Student: The target is a HicB-like antitoxin domain protein from the Terrabacteria group, and the binder is an antibody Fv.

Target: MRRFAVVLTPDLQDGGYVVTVPSLPGCVTEGDTVEEALANAKDAIALYLQYLNDKGEVPPLDPQSIVATVEVD

Starting design: VH: DVQLQESGPGLVKPSQSLSLTCTVTGYSINRFYYLNWIRQFPGNKLEWMGYISYDGRTRYNPSLKSRISITRDTSKNQFFLQLNSVTTEDTATYYCAIQLFRDQYWGQGTLVTVSA VL: DIVLTQSPTIMSVSPGEKVTLTCSASSSVSTNELYWYQQKPGSSPKVWIYSTSNLASGVPARFSGSGSGTSYSLTISSMEAEDAASYFCLQQSKGLWTFGGGTKLELK

Backbone model:
């Protein structure tokens, strides 16, 4: 089982969320809700891994990344 | 290998609509992808016009939003551009392109001239 | 809206010289969203560098990319004749594409 960090960014123009995968350049998808965006991200990541396999590339290792926010003044 | 080919009229009169077809081979457009239209003006400036995604969702360049429509026919593996109310400023080479993760595949482009 | 500025519009370079092309953004752009394209006359643009620094398949190792925030560059360590082309930067914020104006690289 592989885990990939994802970042959901609200789409202020069209609503919903755009999903990016920091460890997988070019892996971008979207969804109208957080639930849909995460489901679409799972599908996109699975396709990305197949795309890497077809190219003979080894997927990046997930180093158990932590995503956090900090406040600044 | 993924290949794209633009087709449509090369000459369009002002105030009419520009309609182009992109035919895709080597990849099914009902799978994961973003299907884009891009144009390149005389003088080499590039402009992204918009996309249609694998689930049929469209996004358009705000400068074109009132005049543009992008559609697809997955049974024919084709997607389409319609640009309404054209002027001579819409004269450009039109490209279709598919984004597949890190890769992008572009057609050869088709020149569309808008003149009386 | 983000504006990408490439200067100069035309650059003439002798064979073997180091080339640096720049792309300036009006506001910060994620390194994952910054691309470079190469276009030769009569051909469509091709992705040359993706996500700031990753070479597309088939791109010679003499090319490299770097940058962050509002300042990005494409470098050719030693100019070769086949490198004469127009180069465009692109950013893809939220799936929306914005191109720079391009730099035409000529062999002197």
């Amino acid at each position: 089982m592989r885990r990939f960090a994802v970042v959901l960014t609200p789409d202020l123009q069209d609503g919903g969320y755009v999903v990016t995968v920091p460890s997988l350049p070019g892996c971008v998808t979207e969804g109208d809700t957080v639930e849909e965006a995460l489901a679409n991200a799972k599908d996109a990541i699975a396709l990305y891994l197949q795309y890497l396999n077809d190219k003979g590339e080894v997927p990046p290792l997930d180093p158990q990344s932590i995503v956090a926010t900090v406040e600044v003044d | 290998d993924v290949q794209l080919q633009e087709s449509g009229p090369g000459l369009v009169k002002p105030s009419q609509s520009l309609s182009l077809t992109c035919t895709v081979t080597g990849y099914s457009i009902n799978r994961f992808y973003y299907l884009n239209w891009i144009r390149q003006f005389p003088g080499n400036k590039l402009e992204w016009m918009g996309y249609i995604s694998y689930d049929g969702r469209t996004r358009y360049n705000p400068s074109l939003k009132s005049r543009i429509s992008i559609t697809r026919d997955t049974s024919k593996n084709q997607f389409f551009l319609q640009l309404n109310s054209v002027t001579t400023e819409d004269t450009a080479t039109y490209y279709c392109a598919i984004q597949l993760f890190r890769d992008q595949y572009w057609g050869q482009g088709t020149l569309v001239t808008v003149s009386a | 809206d983000i504006v990408l500025t490439q200067s100069p519009t035309i650059m003439s370079v002798s064979p073997g010289e180091k080339v640096t092309l720049t792309c300036s953004a009006s506001s910060s752009v994620s390194t994952n969203e910054l691309y470079w394209y190469q276009q030769k006359p009569g051909s469509s643009p091709k992705v040359w560098i993706y996500s700031t620094s990753n070479l597309a398949s088939g791109v010679p190792a003499r090319f490299s990319g770097s940058g962050s925030g509002t300042s990005y560059s494409l470098t050719i360590s030693s100019m070769e004749a086949e490198d004469a082309a127009s180069y465009f930067c692109l950013q893809q914020s939220k799936g929306l594409w914005t191109f720079g104006g391009g730099t035409k690289l000529e062999l002197k």

What is the site like?

Tutor: It spans a helix carrying Leu47, Tyr48, Tyr51 and Lys55, a loop and strand from Pro25 to Glu30, and several nearby acidic residues. All structures and binding outcomes here are computed, not measured. Numbering is sequential along each chain; antibody residues are marked heavy or light, and the rest are the target's.

Student: After heavy Arg102→His and Asp103→Ser, does binding go down?

Tutor: Yes, predicted binding drops sharply. In the starting CDR-H3, the arginine lies against Pro25 and Tyr48 and pairs with Glu57, the aspartate pairs with Lys55, and both hydrogen-bond to Tyr51. The variant has no reliable pose, so lost charge pairing is only a plausible cause. The start remains the incumbent, our best so far.

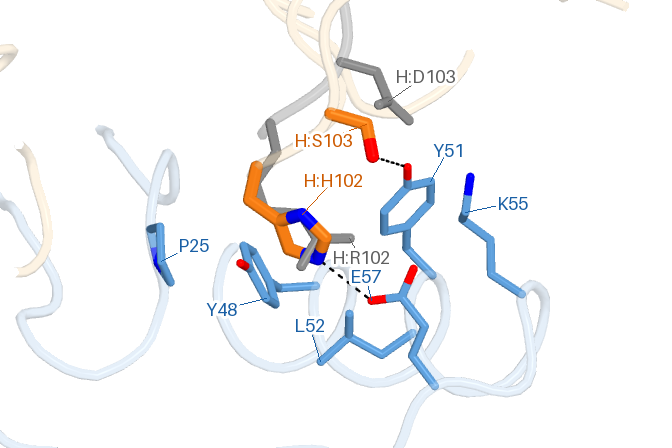
Heavy Arg102→His and Asp103→Ser near Tyr51, Lys55 and Glu57, with old side chains gray, new ones orange and target residues blue. Only one of the repeated predictions is pictured each time, with dashes for its possible hydrogen bonds; some don't hold up in repeat predictions, and the text doesn't count them.

Student: Do heavy Phe101→Leu and Arg102→Tyr weaken or strengthen binding?

Tutor: They weaken it in the prediction. The phenylalanine nestles against Leu47, Tyr48 and Tyr51. Leucine offers less surface, and tyrosine cannot form the Glu57 salt bridge, though where either settles is uncertain.

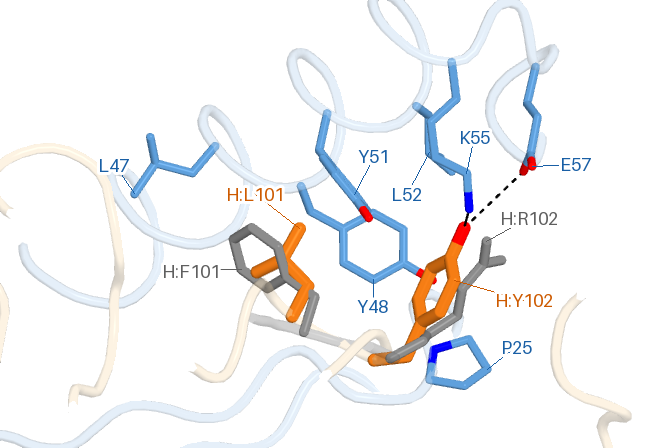
Heavy Phe101→Leu and Arg102→Tyr near Leu47, Tyr48, Tyr51 and Glu57.

Student: Is binding lower or higher after heavy Asp55→Leu and light Ser51→Pro?

Tutor: Higher, as modelled, and this becomes the incumbent. The CDR-H2 aspartate has no stable contact, whereas leucine rests on Glu30; removing a negative charge there may also help. In CDR-L2, proline sits against Pro25, which serine only grazes. Hydrogen bonds also appear from heavy Ser53 to Glu30 and from light Tyr50 to the Gly26 backbone. Neither substitution can take sole credit.

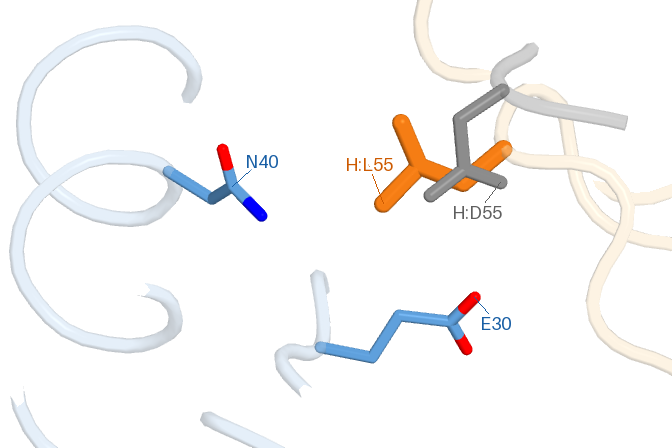
Heavy Asp55→Leu near Glu30 and Asn40.

Student: Do heavy Arg57→Tyr and Phe101→Gly leave binding unchanged?

Tutor: No, computed binding falls steeply. Tyrosine keeps the Glu30 contact but trades arginine's Asp32 salt bridge and Gly15 backbone bond for a hydrogen bond to Glu36. Glycine has no side chain to replace the ring against the helix, and the antibody shifts position.

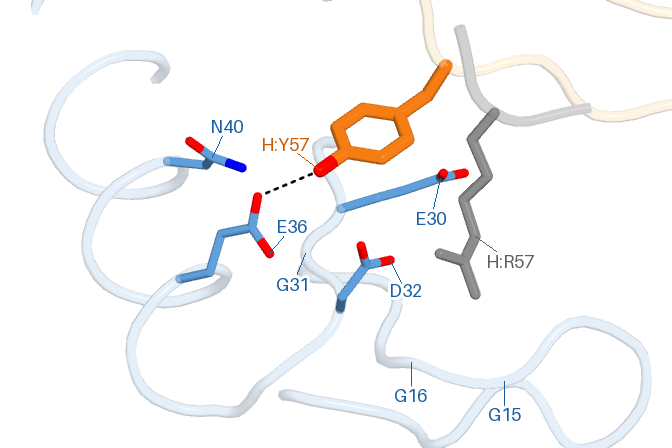
Heavy Arg57→Tyr near Gly15, Glu30, Asp32 and Glu36.

Student: With heavy Arg59→Val and Arg102→Phe, does binding decline?

Tutor: Yes, a large decline is predicted. Valine loses the Asp11 salt bridge and finds no lasting partner, while phenylalanine touches Pro25 and Gly26 but cannot pair with Glu57. The pose moves, and new packing elsewhere apparently fails to make up for two lost charge pairs.

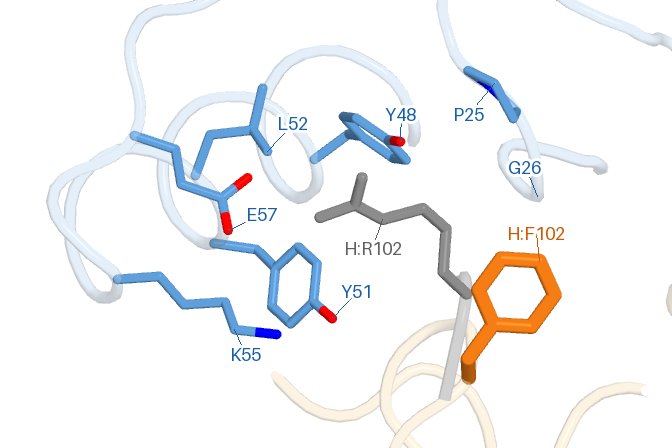
Heavy Arg102→Phe near Pro25, Gly26 and Glu57.

Student: Do heavy Ser53→Lys and light Tyr50→Phe weaken or strengthen binding?

Tutor: They greatly weaken modelled binding. Lysine replaces serine's hydrogen bond to Glu30 with a salt bridge. Phenylalanine, in the light framework, meets Pro25 but lacks the hydroxyl to bond to the Gly26 backbone. Heavy Lys65 also loses Asp14, and light Asn32 loses Pro25, so the new salt bridge comes amid wider losses.

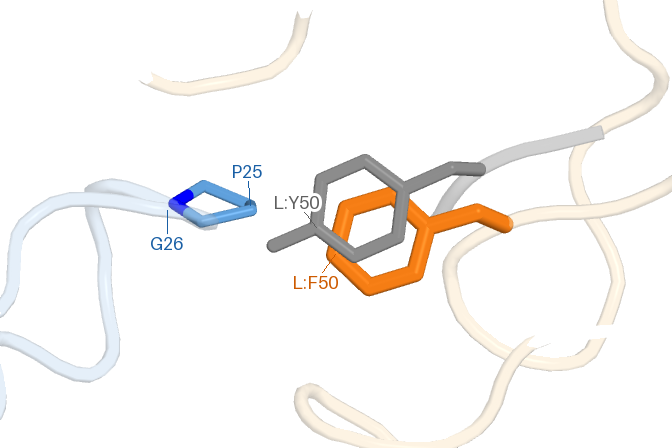
Light Tyr50→Phe near Pro25 and Gly26.

Student: Is binding lower or higher with heavy Phe32→Tyr and Asp103→Asn?

Tutor: Higher, by prediction, and both enter the incumbent. In CDR-H1, phenylalanine's packing against Ala44 and Leu47 gives way to a tyrosine hydrogen bond with the Val28 backbone. Asparagine keeps the Tyr51 hydrogen bond but gives up the Lys55 salt bridge. Heavy Tyr34 gains a bond to Glu30, so better anchoring along the strand may contribute, though the substitutions' effects cannot be separated.

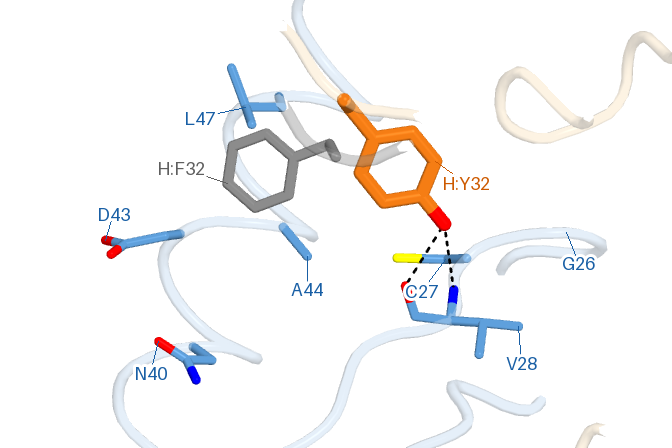
Heavy Phe32→Tyr near Val28, Ala44 and Leu47.

Student: Is binding unchanged by heavy Phe101→Pro and Arg102→Phe?

Tutor: No, it is expected to be much weaker. Proline removes the aromatic ring facing the helix and constrains the loop, while phenylalanine removes the charge facing Glu57. Either could matter, but there is no dependable pose to show the new contacts.

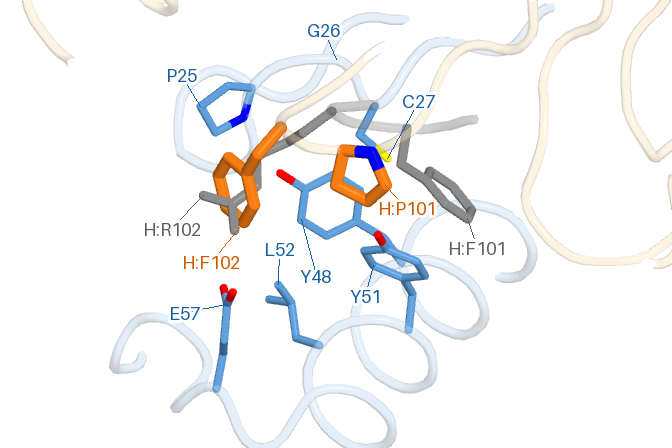
Heavy Phe101→Pro and Arg102→Phe near Pro25, Tyr48, Tyr51 and Glu57.

Student: After heavy Tyr32→Lys and Arg102→Glu, does binding go down?

Tutor: Yes, far down in the prediction. Lysine leans on Leu47 instead of bonding to the Val28 backbone. Glutamate engages Tyr51 and Lys55 in place of arginine's Pro25, Tyr48 and Glu57. Both find partners, but the exchange seems a poor one overall.

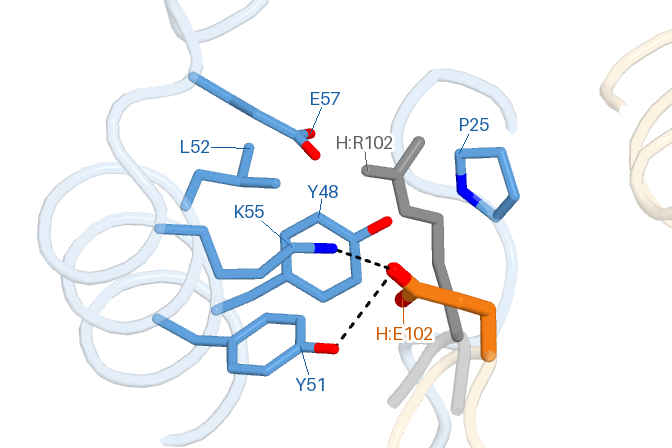
Heavy Arg102→Glu near Tyr51, Lys55 and Glu57.

Student: Do heavy Tyr32→Ser and Tyr54→Leu weaken or strengthen binding?

Tutor: They weaken computed binding severely. The tyrosines hydrogen-bond to the Val28 backbone and Thr29, respectively. Serine makes no consistent contact, probably being too short, and leucine, with no hydroxyl, merely brushes Thr29 and Glu30. Heavy Tyr34 loses its Glu30 bond too.

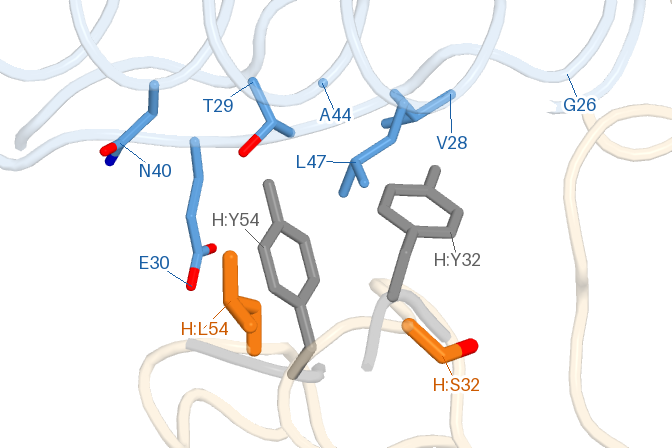
Heavy Tyr32→Ser and Tyr54→Leu near Val28, Thr29 and Glu30.

Student: Is binding lower or higher after heavy Leu55→Gly and Phe101→Leu?

Tutor: Much lower, as predicted. Glycine removes the side chain resting on Glu30, and leucine replaces the ring against Leu47, Tyr48 and Tyr51. Thinner packing at two places is a reasonable guess, but this variant cannot be placed with confidence.

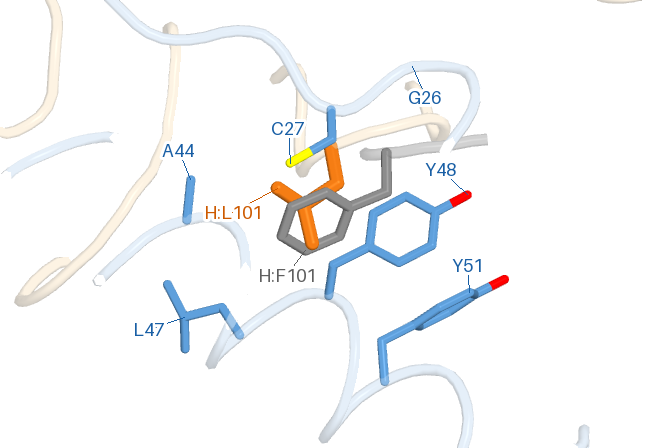
Heavy Phe101→Leu near Leu47, Tyr48 and Tyr51.

Student: Do heavy Tyr34→His and light Tyr50→Trp leave binding unchanged?

Tutor: No, modelled binding drops a long way. The heavy tyrosine contacts Val28 and hydrogen-bonds to Glu30; the smaller histidine hardly reaches either. Tryptophan covers Pro25 and Gly26 but loses the light tyrosine's bond to the Gly26 backbone. Keeping both positions aromatic is apparently not enough.

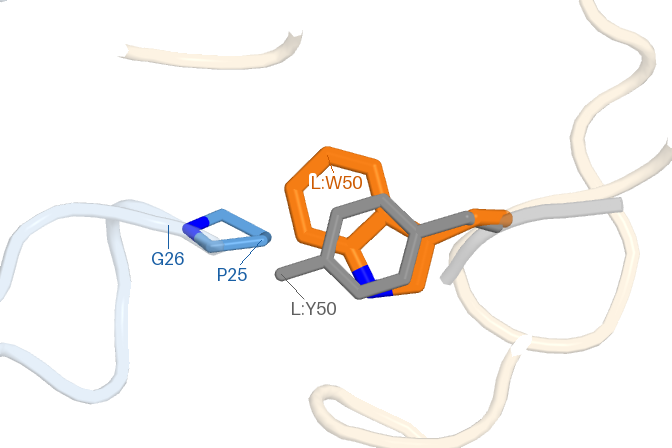
Light Tyr50→Trp near Pro25 and Gly26.

Student: With heavy Tyr51→Phe and Tyr54→Arg, does binding fall?

Tutor: Yes, it is predicted to fall sharply. These CDR-H2 tyrosines hydrogen-bond to Glu30 and Thr29, respectively. Removing both hydroxyls may loosen the hold on the strand, although the variant's pose is too uncertain to say what arginine does instead.

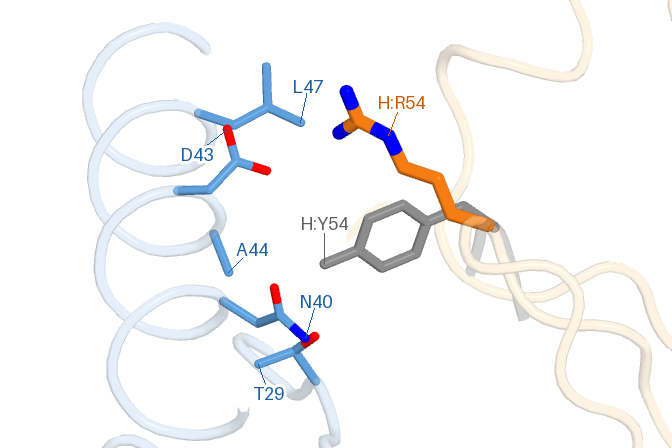
Heavy Tyr54→Arg near Thr29, Asn40 and Asp43.

Student: Do heavy Arg57→Lys and Asn103→Asp weaken or strengthen binding?

Tutor: They strengthen predicted binding, giving a new incumbent. The restored aspartate regains the Lys55 salt bridge and Tyr51 packing. Lysine keeps only the Glu30 contact, losing arginine's links to Asp11, Asp32 and Gly15. Meanwhile heavy Leu55 reaches Asn40, and heavy Arg102 moves its packing from Pro25 and Tyr48 to Tyr51. With such mixed changes, the contacts do not fully explain the gain.

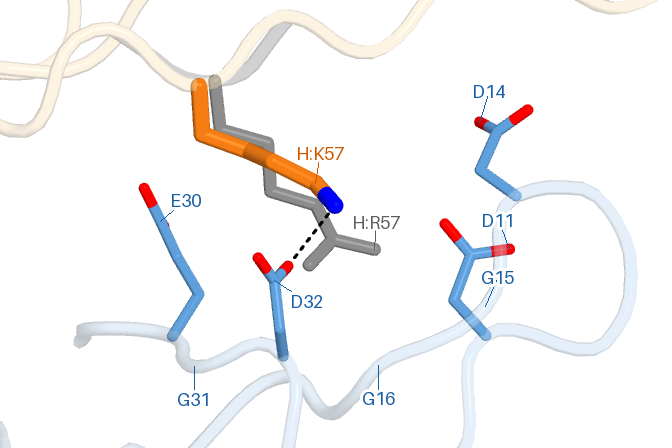
Heavy Arg57→Lys near Asp11, Gly15, Glu30 and Asp32.

Student: Is binding lower or higher with heavy Phe101→Tyr and Arg102→Gly?

Tutor: Lower, as computed. Tyrosine preserves the ring's contacts with Leu47, Tyr48 and Tyr51. Glycine gives up arginine's hold on Tyr51 and Glu57 and only skims Pro25 and Gly26. That makes it the likelier cause, though the tyrosine is not tested alone.

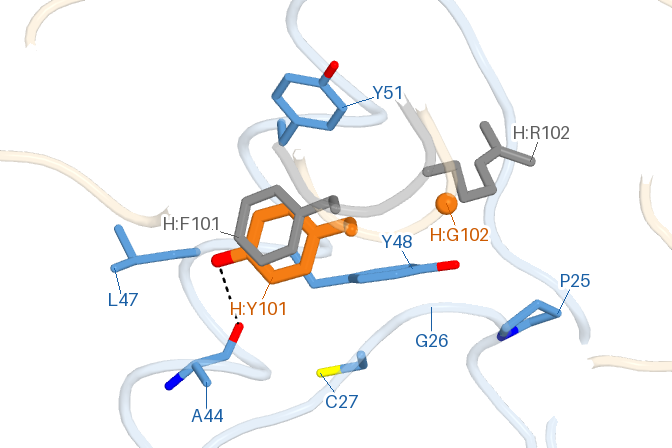
Heavy Phe101→Tyr and Arg102→Gly near Pro25, Leu47, Tyr48 and Tyr51.

Student: Does binding stay the same after heavy Tyr32→Lys and Tyr34→Asp?

Tutor: No, a large loss is expected. Lysine lies against Asp43 and Leu47 without the Val28 backbone bond. Aspartate loses tyrosine's contacts with Val28 and Glu30, plausibly because it is short and shares the glutamate's charge.

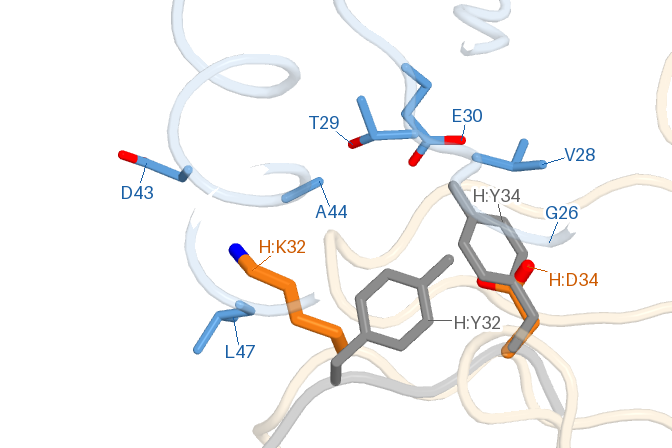
Heavy Tyr32→Lys and Tyr34→Asp near Val28, Glu30, Asp43 and Leu47.

Student: Which design comes out best overall?

Tutor: The incumbent carrying heavy Phe32→Tyr, Asp55→Leu and Arg57→Lys with light Ser51→Pro; heavy Asp103 is back as it began. Its predicted binding is far better than the start's, and its interface is modelled with confidence.

Final design: VH: DVQLQESGPGLVKPSQSLSLTCTVTGYSINRYYYLNWIRQFPGNKLEWMGYISYLGKTRYNPSLKSRISITRDTSKNQFFLQLNSVTTEDTATYYCAIQLFRDQYWGQGTLVTVSA VL: DIVLTQSPTIMSVSPGEKVTLTCSASSSVSTNELYWYQQKPGSSPKVWIYPTSNLASGVPARFSGSGSGTSYSLTISSMEAEDAASYFCLQQSKGLWTFGGGTKLELK

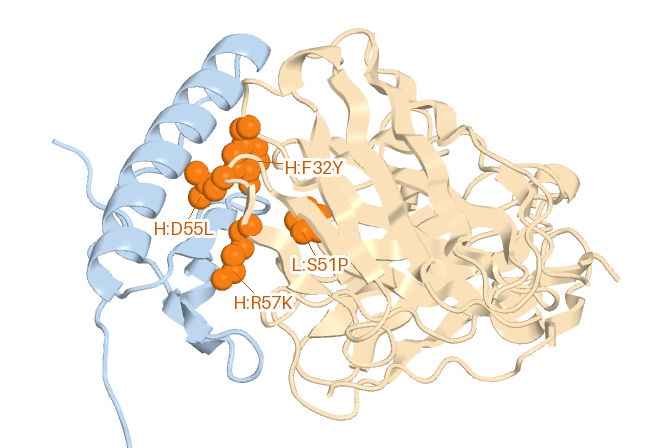
The final complex, with the target pale blue, the binder pale orange and side chains that differ from the start as orange spheres.

Student: So what does this target want from a binder?

Tutor: At the helix, the predictions favor an aromatic ring at heavy 101 against Leu47, Tyr48 and Tyr51, with heavy Arg102 pairing with Glu57. Heavy Asp103 complements Lys55, though asparagine also appears in an improved variant.

Along Val28 to Glu30, they favor hydrogen bonds from heavy Tyr32, Tyr34, Ser53 and Tyr54, with heavy Leu55 and Lys57 packed against Glu30. Around the edges, heavy Arg59 and Lys65 meet Asp11 and Asp14, light Pro51 sits against Pro25, and light Tyr50 bonds to the Gly26 backbone.

They disfavor removing the ring at heavy 101, replacing heavy Arg102, or giving up the hydrogen-bonding tyrosines, even for other aromatics. Since every variant pairs two substitutions, these preferences for single positions remain inferences.